# A nanobody against a DUF982 domain protein

The target is a DUF982 domain-containing protein from the Rhizobium/Agrobacterium group, and the binder is a 118-residue nanobody, numbered sequentially along its chain.

Target sequence: MERDNLHIFSPVIISLGDANPDRTISSVEEAAEELLTEWPIDDGDRYYEAVKACLDCITSNADPDFARTAFVQAAEEAGMSIKGDIFRHL

Starting nanobody: QVQLVESGGGLVQPGGSLRLSCVASGFTGSYLTANWFRQAPGKEREFVAGVLVEANILYYADSVKGRFTVSRDDAKNTVYLQMNSLKPEDTGVYYCKRLPYGSSPALWGQGTQVTVSS

Predicted starting complex, target first:
Amino acid sequence: MERDNLHIFSPVIISLGDANPDRTISSVEEAAEELLTEWPIDDGDRYYEAVKACLDCITSNADPDFARTAFVQAAEEAGMSIKGDIFRHL
Amino acid sequence: QVQLVESGGGLVQPGGSLRLSCVASGFTGSYLTANWFRQAPGKEREFVAGVLVEANILYYADSVKGRFTVSRDDAKNTVYLQMNSLKPEDTGVYYCKRLPYGSSPALWGQGTQVTVSS
């Protein structure tokens, strides 16, 4: 397992609520770390899809934007707010 | 059905070591993740260490970095947590969690007690 490259995407700012600091996620590796270490739920369909999308990007160099999209959907499933992205109108 | 069984917990003095095992039986397929969590009395469960399996990327909580090591024996479908330089703050029930490939629900073990005390 020789690869350890960061897979960068346009930043996503997530917030779990007033008591928790915002987190800025800007790579697939950071998204995977957040999902594995700090995630408030552990059995959602979007959670599974986000973990798998991150793994696929890291292992096969799939487009980081696919992992970003899956991560955003998992954050919404977990009840997090998404901030700081001009693409919110879509 | 797949079962996860943790073992290797016990009572140890500060500065001591323990090696936890998590055996998955009844399924020989792949896992996306293998994680260790712990829960101290009166506290919420917290992440300790884990691996994104096929990528072989390891994660450690800041409180255990340099002291704990995750390893695997894929032939035995076993994940290990080597815990060195143990502190009283490491006391708690340690749980194994694995996310099977193919969108199965995450699996949890029953937990194994680790107590670090003089």
């Amino acid at each position: 397992m020789e690869r350890d490259n960061l897979h960068i995407f346009s930043p996503v700012i997530i917030s779990l609520g007033d008591a928790n600091p915002d987190r800025t996620i800007s790579s697939v590796e950071e998204a995977a770390e957040e999902l594995l270490t700090e995630w408030p739920i552990d059995d959602g369909d979007r959670y599974y899809e986000a973990v798998k999308a991150c793994l696929d990007c890291i292992t096969s160099n799939a487009d980081p934007d696919f992992a970003r999209t899956a991560f955003v959907q998992a954050a919404e499933e977990a009840g997090m707010s998404i901030k700081g992205d001009i693409f919110r109108h879509l | 059905q797949v079962q996860l069984v943790e073992s290797g917990g016990g009572l140890v003095q500060p500065g001591g070591s323990l090696r936890l095992s998590c055996v998955a039986s009844g399924f020989t397929g792949s896992y996306l993740t293998a994680n260790w969590f712990r829960q101290a009395p009166g506290k919420e469960r917290e992440f300790v260490a884990g691996v994104l399996v096929e990528a072989n990327i390891l994660y450690y909580a800041d409180s255990v970095k340099g002291r704990f090591t995750v390893s695997r024996d894929d032939a035995k479908n076993t994940v290990y947590l080597q815990m060195n330089s143990l502190k009283p703050e490491d006391t708690g029930v340690y749980y194994c969690k694995r996310l099977p490939y193919g969108s199965s629900p995450a699996l949890w073990g029953q937990g194994t007690q680790v107590t670090v005390s003089s």

The site is mostly helical. The target presents nonpolar and aromatic side chains at L36, Y48, V51, L55 and I58, with charged E33 and K52 nearby and acidic D42 in a loop. All structures and outcomes here are computed, and none has been confirmed by experiment. Each trial mutates the running best and is compared with it.

## Trial 1: I57A/P100T

The nanobody's I57, in CDR2, packs against target I58, while P100 in CDR3 only grazes target Y48. The predicted effect is positive, and this becomes the running best.

A57 has no steady contact, and T100 still grazes Y48. Elsewhere, binder K97 and A106 gain hydrogen bonds to target D42 and D43, while framework W108 loses its bond to D42. CDR3 may sit better against the acidic loop, but neither mutation can be credited alone.

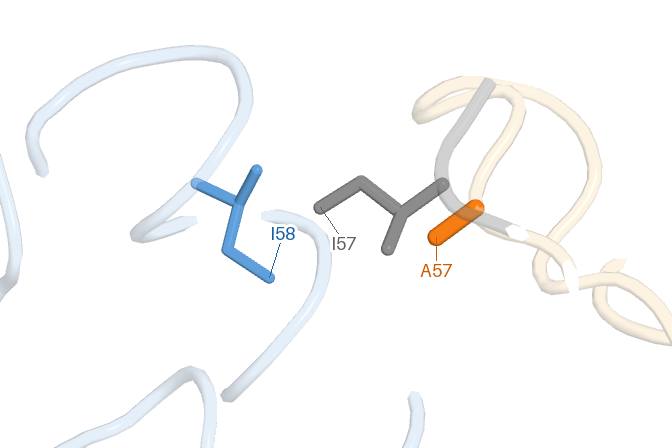
I57A near target I58, with the old side chain gray, the new one orange and target residues blue. Each close-up shows one of several predicted models, with close polar atoms joined by dashes; only those that persist from model to model count as bonds in the text.

## Trial 2: A55L/K97P/G102F/S104K

Binder A55 brushes target L55, I58 and T59. In CDR3, K97, G102 and S104 hydrogen-bond to target D42, Y48 and D45, respectively. Predicted affinity decreases sharply.

No reliable pose emerges. Disturbing so much of CDR3's polar attachment is a plausible cause, especially as proline can donate no hydrogen bond.

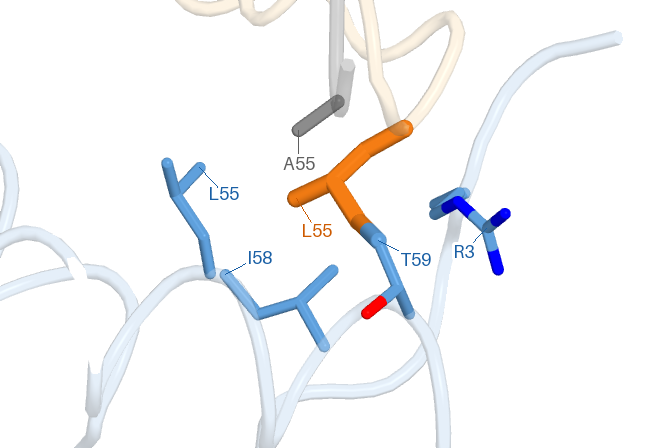
A55L beside target R3, L55, I58 and T59.

## Trial 3: L32H/K97V/T100V/G102T

L32 in CDR1 rests against target Y48, V51, K52 and L55. Binder K97 bonds to target D42, while T100 skims Y48 and G102 bonds to it. The variant is a far poorer predicted binder.

It cannot be placed with confidence. Polar histidine may suit the nonpolar patch badly, and valine cannot replace lysine's hydrogen bond.

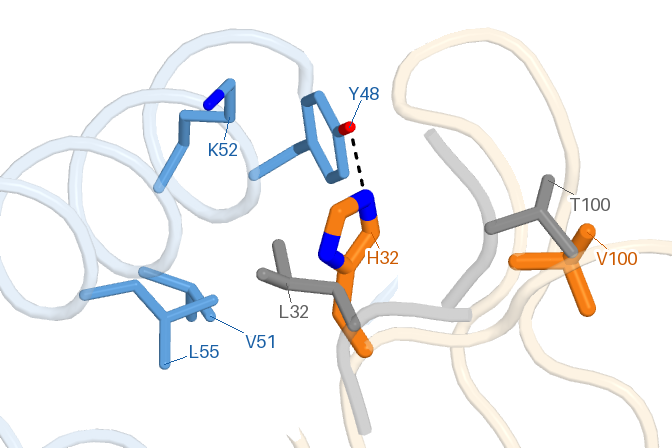
L32H and T100V with target Y48, V51, K52 and L55.

## Trial 4: L52I/Y101H

Binder L52 in CDR2 packs against target L55, and Y101 in CDR3 against target K52. The pair is predicted to impair binding severely.

The pose becomes uncertain. Isoleucine branches closer to the backbone and histidine offers a smaller, more polar ring, so either could spoil a close fit.

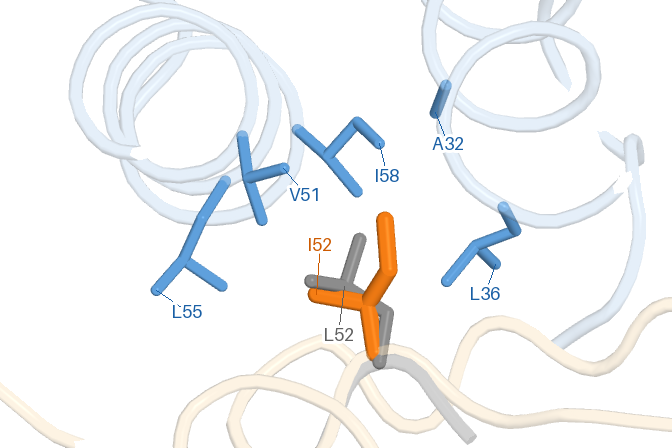
L52I amid target A32, L36, V51, L55 and I58.

## Trial 5: A55S

Binder A55 lies in light contact with target L55, I58 and T59. Serine here is predicted to diminish binding.

The same light contacts remain, so they do not explain the loss. Possibly the hydroxyl gives up water without finding a partner.

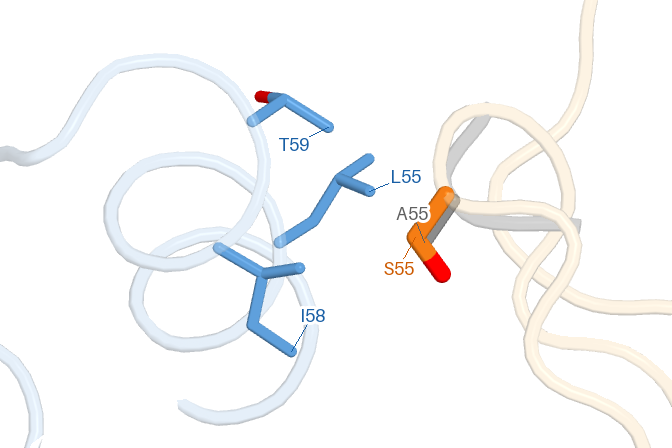
A55S next to target L55, I58 and T59.

## Trial 6: L52Y/G102L

Binder L52 leans on target L55, and the backbone of G102 hydrogen-bonds to target Y48. The predicted effect is negative.

The pose shifts. Y52 hydrogen-bonds to target K52 and D56, while L102 packs against target D45, Y48 and E49 without the backbone bond. Binder E54 gains a salt bridge to K52, but T33, F47 and E54 lose packing, and binder E44 approaches the like-charged target E38. The bulkier residues seem to push the nanobody into a less favorable position.

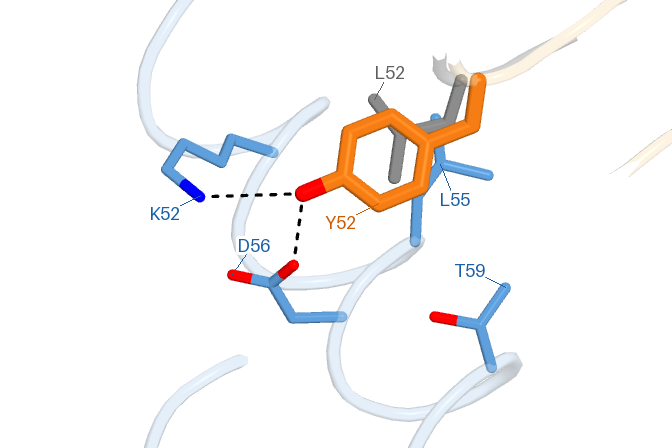
L52Y with target K52, L55, D56 and T59, the old binder laid onto the new pose.

## Trial 7: Y59F/L99F

Y59 in CDR2 covers target E33, L36 and T37, and L99 in CDR3 sits against target Y47, Y48 and V51. Predicted affinity decreases.

F59 picks up target A32 but loses T37, and F99 loses V51. The missing hydroxyl or the poorer fit of a rigid ring at 99 could be responsible.

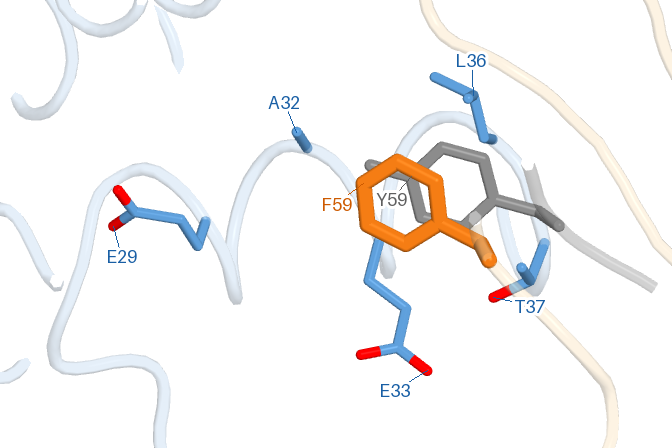
Y59F with target E29, A32, E33, L36 and T37.

## Trial 8: L52M/Y59R/T100R/G102F

Binder L52 contacts target L55, and Y59 spans target E33, L36 and T37. Binder T100 grazes target Y48, to which G102 bonds. This set is predicted to diminish binding greatly.

No dependable pose is found. Altering CDR2 packing while adding bulk to CDR3 may be too disruptive.

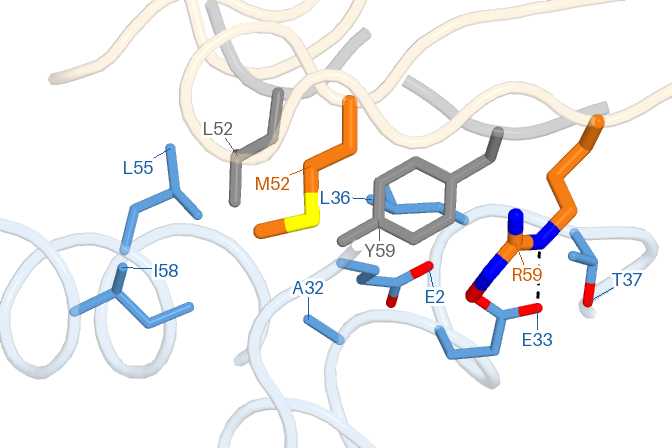
L52M and Y59R near target A32, E33, L36, T37, L55 and I58.

## Trial 9: Y101M

The ring of binder Y101 lies against target K52. Predicted affinity is essentially unchanged, and the running best keeps tyrosine.

Methionine packs against the same lysine, suggesting that this contact needs nonpolar surface more than a ring or hydroxyl.

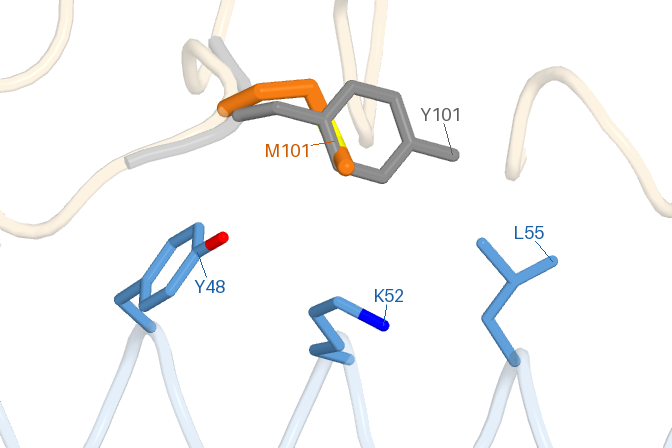
Y101M beside target Y48, K52 and L55.

## Trial 10: E54F/S103K

E54 in CDR2 packs against target L55, while S103 in CDR3 just reaches target D45. The predicted effect is strongly negative.

Phenylalanine near leucine and lysine near aspartate look complementary, yet no convincing pose results. The contacts do not reveal why.

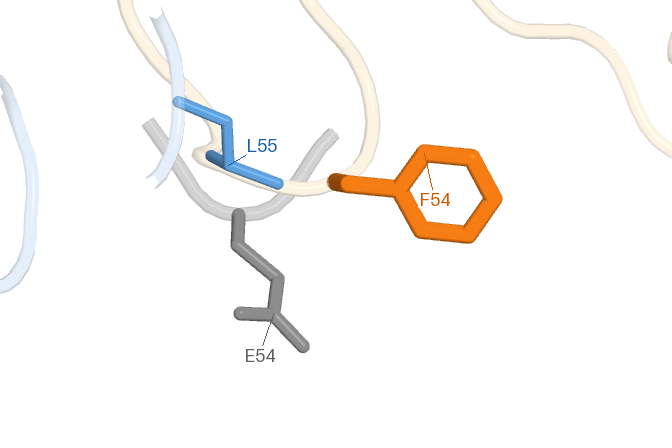
E54F next to target L55.

## Trial 11: S104H

Binder S104 hydrogen-bonds to target D45. The histidine variant is a poorer predicted binder.

H104 loses that bond and merely brushes target Y48, and the backbone bond from binder A106 to target D43 also disappears. Serine's small hydroxyl probably helps hold this stretch of CDR3 close to the acidic residues.

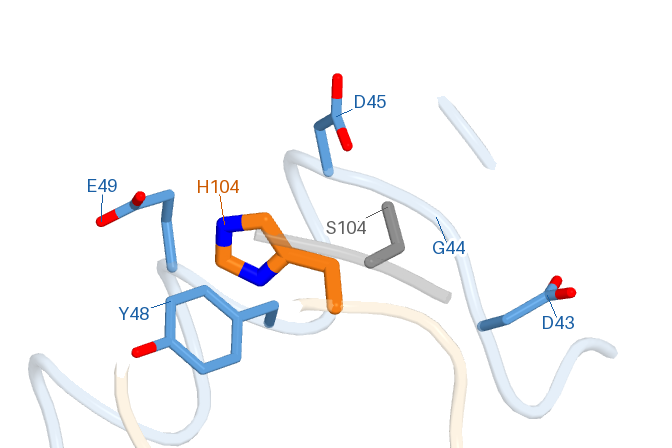
S104H with target D43, G44, D45, Y48 and E49.

## Trial 12: L99R

Binder L99 packs against target Y47, Y48 and V51, near the acidic loop. The mutation is predicted to boost binding and joins the running best.

R99 gives up Y48 and V51 but stays against Y47 and hydrogen-bonds to the backbone of target D42. Binder K97 trades its packing and backbone bond at D42 for a salt bridge, Y101 gains target L55, and A106 loses its bond to target D43. Arginine likely suits this boundary because its stem can lie along a ring while its positive tip reaches the loop.

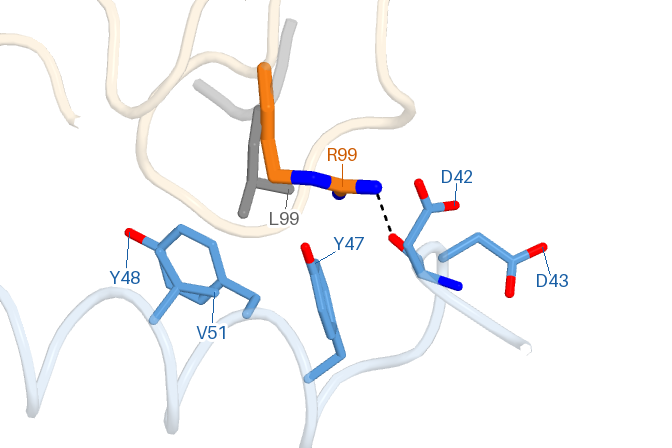
L99R with target D42, D43, Y47, Y48 and V51.

## Trial 13: L32M/T33Y/L52V/Y59M

Binder L32 and L52 converge on target L55, with L32 also covering Y48, V51 and K52. Binder T33 grazes target L36 and V51, and Y59 lies over A32, E33 and L36. Predicted affinity decreases steeply.

The complex has no trustworthy pose. The replacements are largely hydrophobic, which suggests that shape matters as well.

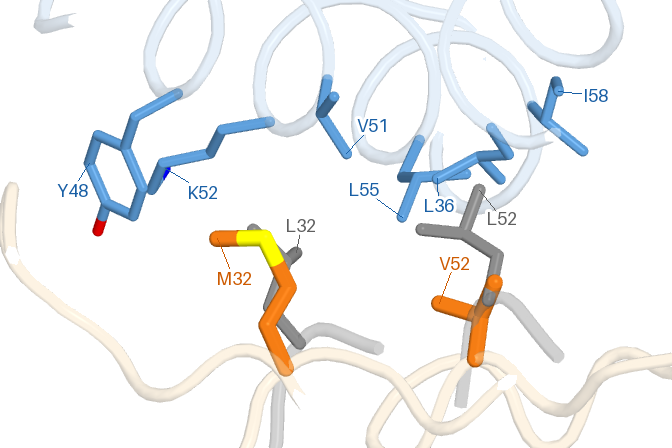
L32M and L52V near target L36, Y48, V51, K52, L55 and I58.

## Trial 14: K97S/R99E/Y101N/S103V

Binder K97 and R99 hold target D42, Y101 rests on target K52 and L55, and S103 skims target D45. These mutations are predicted to impair binding substantially.

The nanobody adopts a different pose, with the new residues at target N5 and L6, and E99 near the like-charged target E29. Turning this part of CDR3 from positive to negative plausibly ends its attraction to the acidic loop.

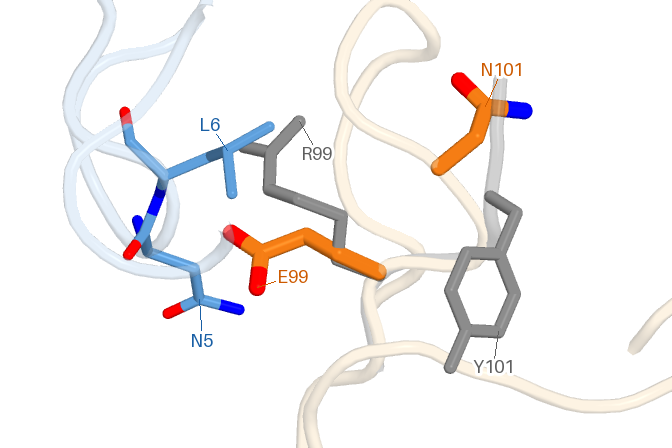
R99E and Y101N with target N5 and L6, the old binder laid onto the new pose.

## Trial 15: L32A/V51A

Binder L32 fills the space against target Y48, V51, K52 and L55, whereas the binder's own V51 hardly touches target L36. The result is a much poorer predicted binder.

No pose is well supported. Losing leucine's broad contact is the likelier cause, though shortening binder V51 could also unsettle CDR2.

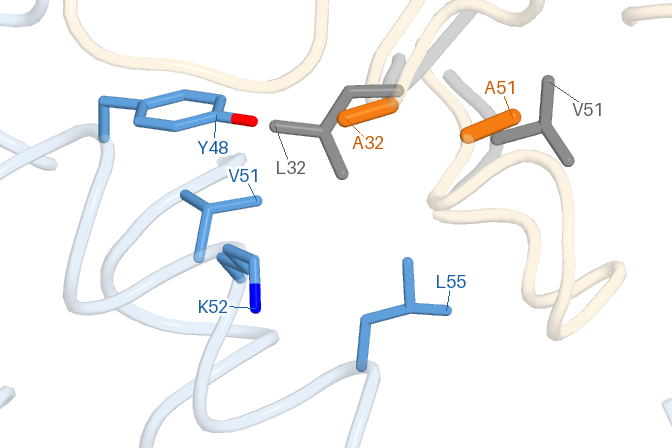
L32A and V51A with target Y48, V51, K52 and L55.

## Trial 16: A34S/N56D/A57I/L58T

Binder A34 in CDR1 and N56, A57 and L58 in CDR2 make no steady target contact. Predicted affinity increases, and all four mutations are carried forward.

The restored I57 packs against target I58, while the others remain out of contact. That packing may help, but trial 1 improved while removing it, so indirect effects on the loops may matter too.

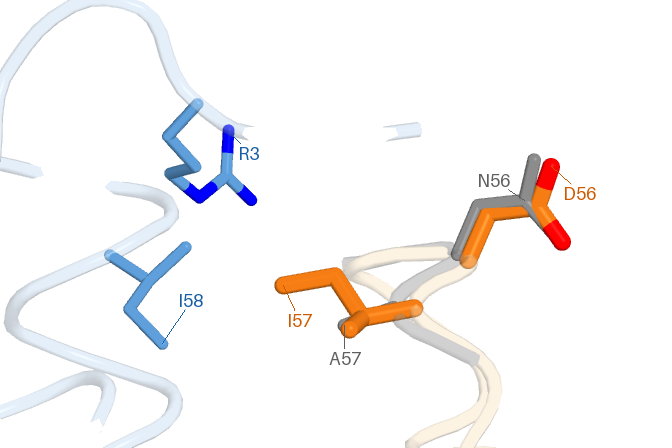
A57I and N56D near target R3 and I58.

## Trial 17: I57M

Binder I57 rests against target I58. The predicted effect is about neutral, and isoleucine stays.

M57 keeps that contact and also reaches target E29, to no evident benefit. The position appears tolerant of different nonpolar shapes.

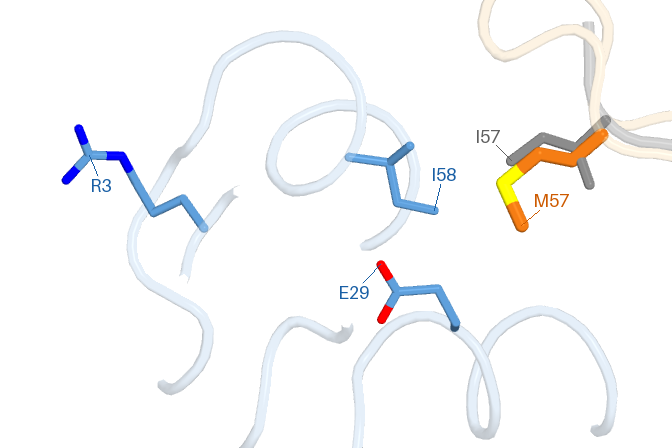
I57M with target R3, E29 and I58.

## Trial 18: L32I/L52A/R99Y/S103E

Binder L32 packs against target Y48, V51 and L55, and L52 against L55. Binder R99 engages target D42 and Y47, and S103 grazes target D45. The predicted effect is negative and large.

No credible pose remains. The set probably weakens nonpolar packing while making CDR3 more negative beside acidic residues.

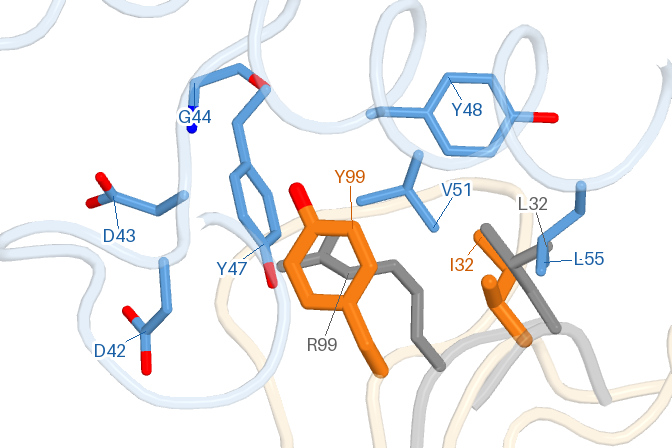
R99Y and L32I near target D42, D43, Y47, Y48, V51 and L55.

## Trial 19: L32P/N35R/V51R/Y59I

Binder L32 covers target Y48, V51 and L55, and Y59 covers target A32, E33, L36 and T37. Binder N35 and V51 lightly touch target L36. The combination is predicted to diminish binding markedly.

R35 gains a salt bridge to target D42 and contacts with L36 and T37, while R51 still only grazes L36. However, P32 retains just target V51, I59 loses A32 and L36, and binder I57 leaves target I58. The lost packing seems to outweigh these gains and others at binder T33 and F47.

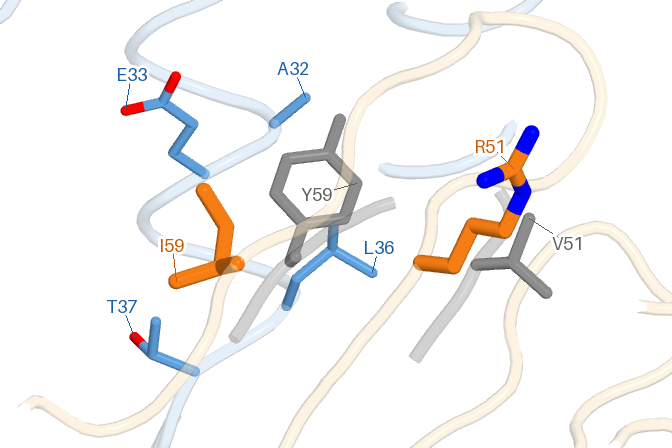
Y59I and V51R with target A32, E33, L36 and T37.

## What the target wants from a binder

The overall best comes from trial 16 and differs from the start by A34S/N56D/L58T/L99R/P100T. It is a far better predicted binder, although its modelled interface is only moderately confident.

Final nanobody: QVQLVESGGGLVQPGGSLRLSCVASGFTGSYLTSNWFRQAPGKEREFVAGVLVEADITYYADSVKGRFTVSRDDAKNTVYLQMNSLKPEDTGVYYCKRRTYGSSPALWGQGTQVTVSS

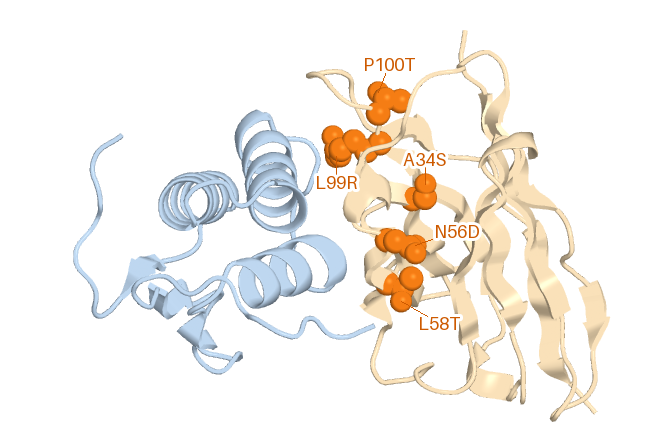
The final complex, with the target pale blue, the binder pale orange and side chains that differ from the start as orange spheres.

The predictions favor well-fitted nonpolar packing on the helices. Binder L32 covers target Y48, V51 and L55, binder L52 adds to the packing on L55, and binder F47 and Y59 cover L36 and T37. Every variant replacing L32, L52 or Y59 fared worse, though always with other mutations present. Binder positions 57 and 101 accept methionine in place of isoleucine and tyrosine.

At the acidic loop, the predictions favor long, positive side chains, with binder K97 and R99 engaging target D42. Small residues are preferred nearby: G102 for its backbone bond to target Y48, and serine at 104. In CDR2, alanine is preferred to serine at 55.

The predictions argue against negative charge in this part of CDR3, bulk at 102 or 104, and new polar contacts bought at the cost of packing on the helices.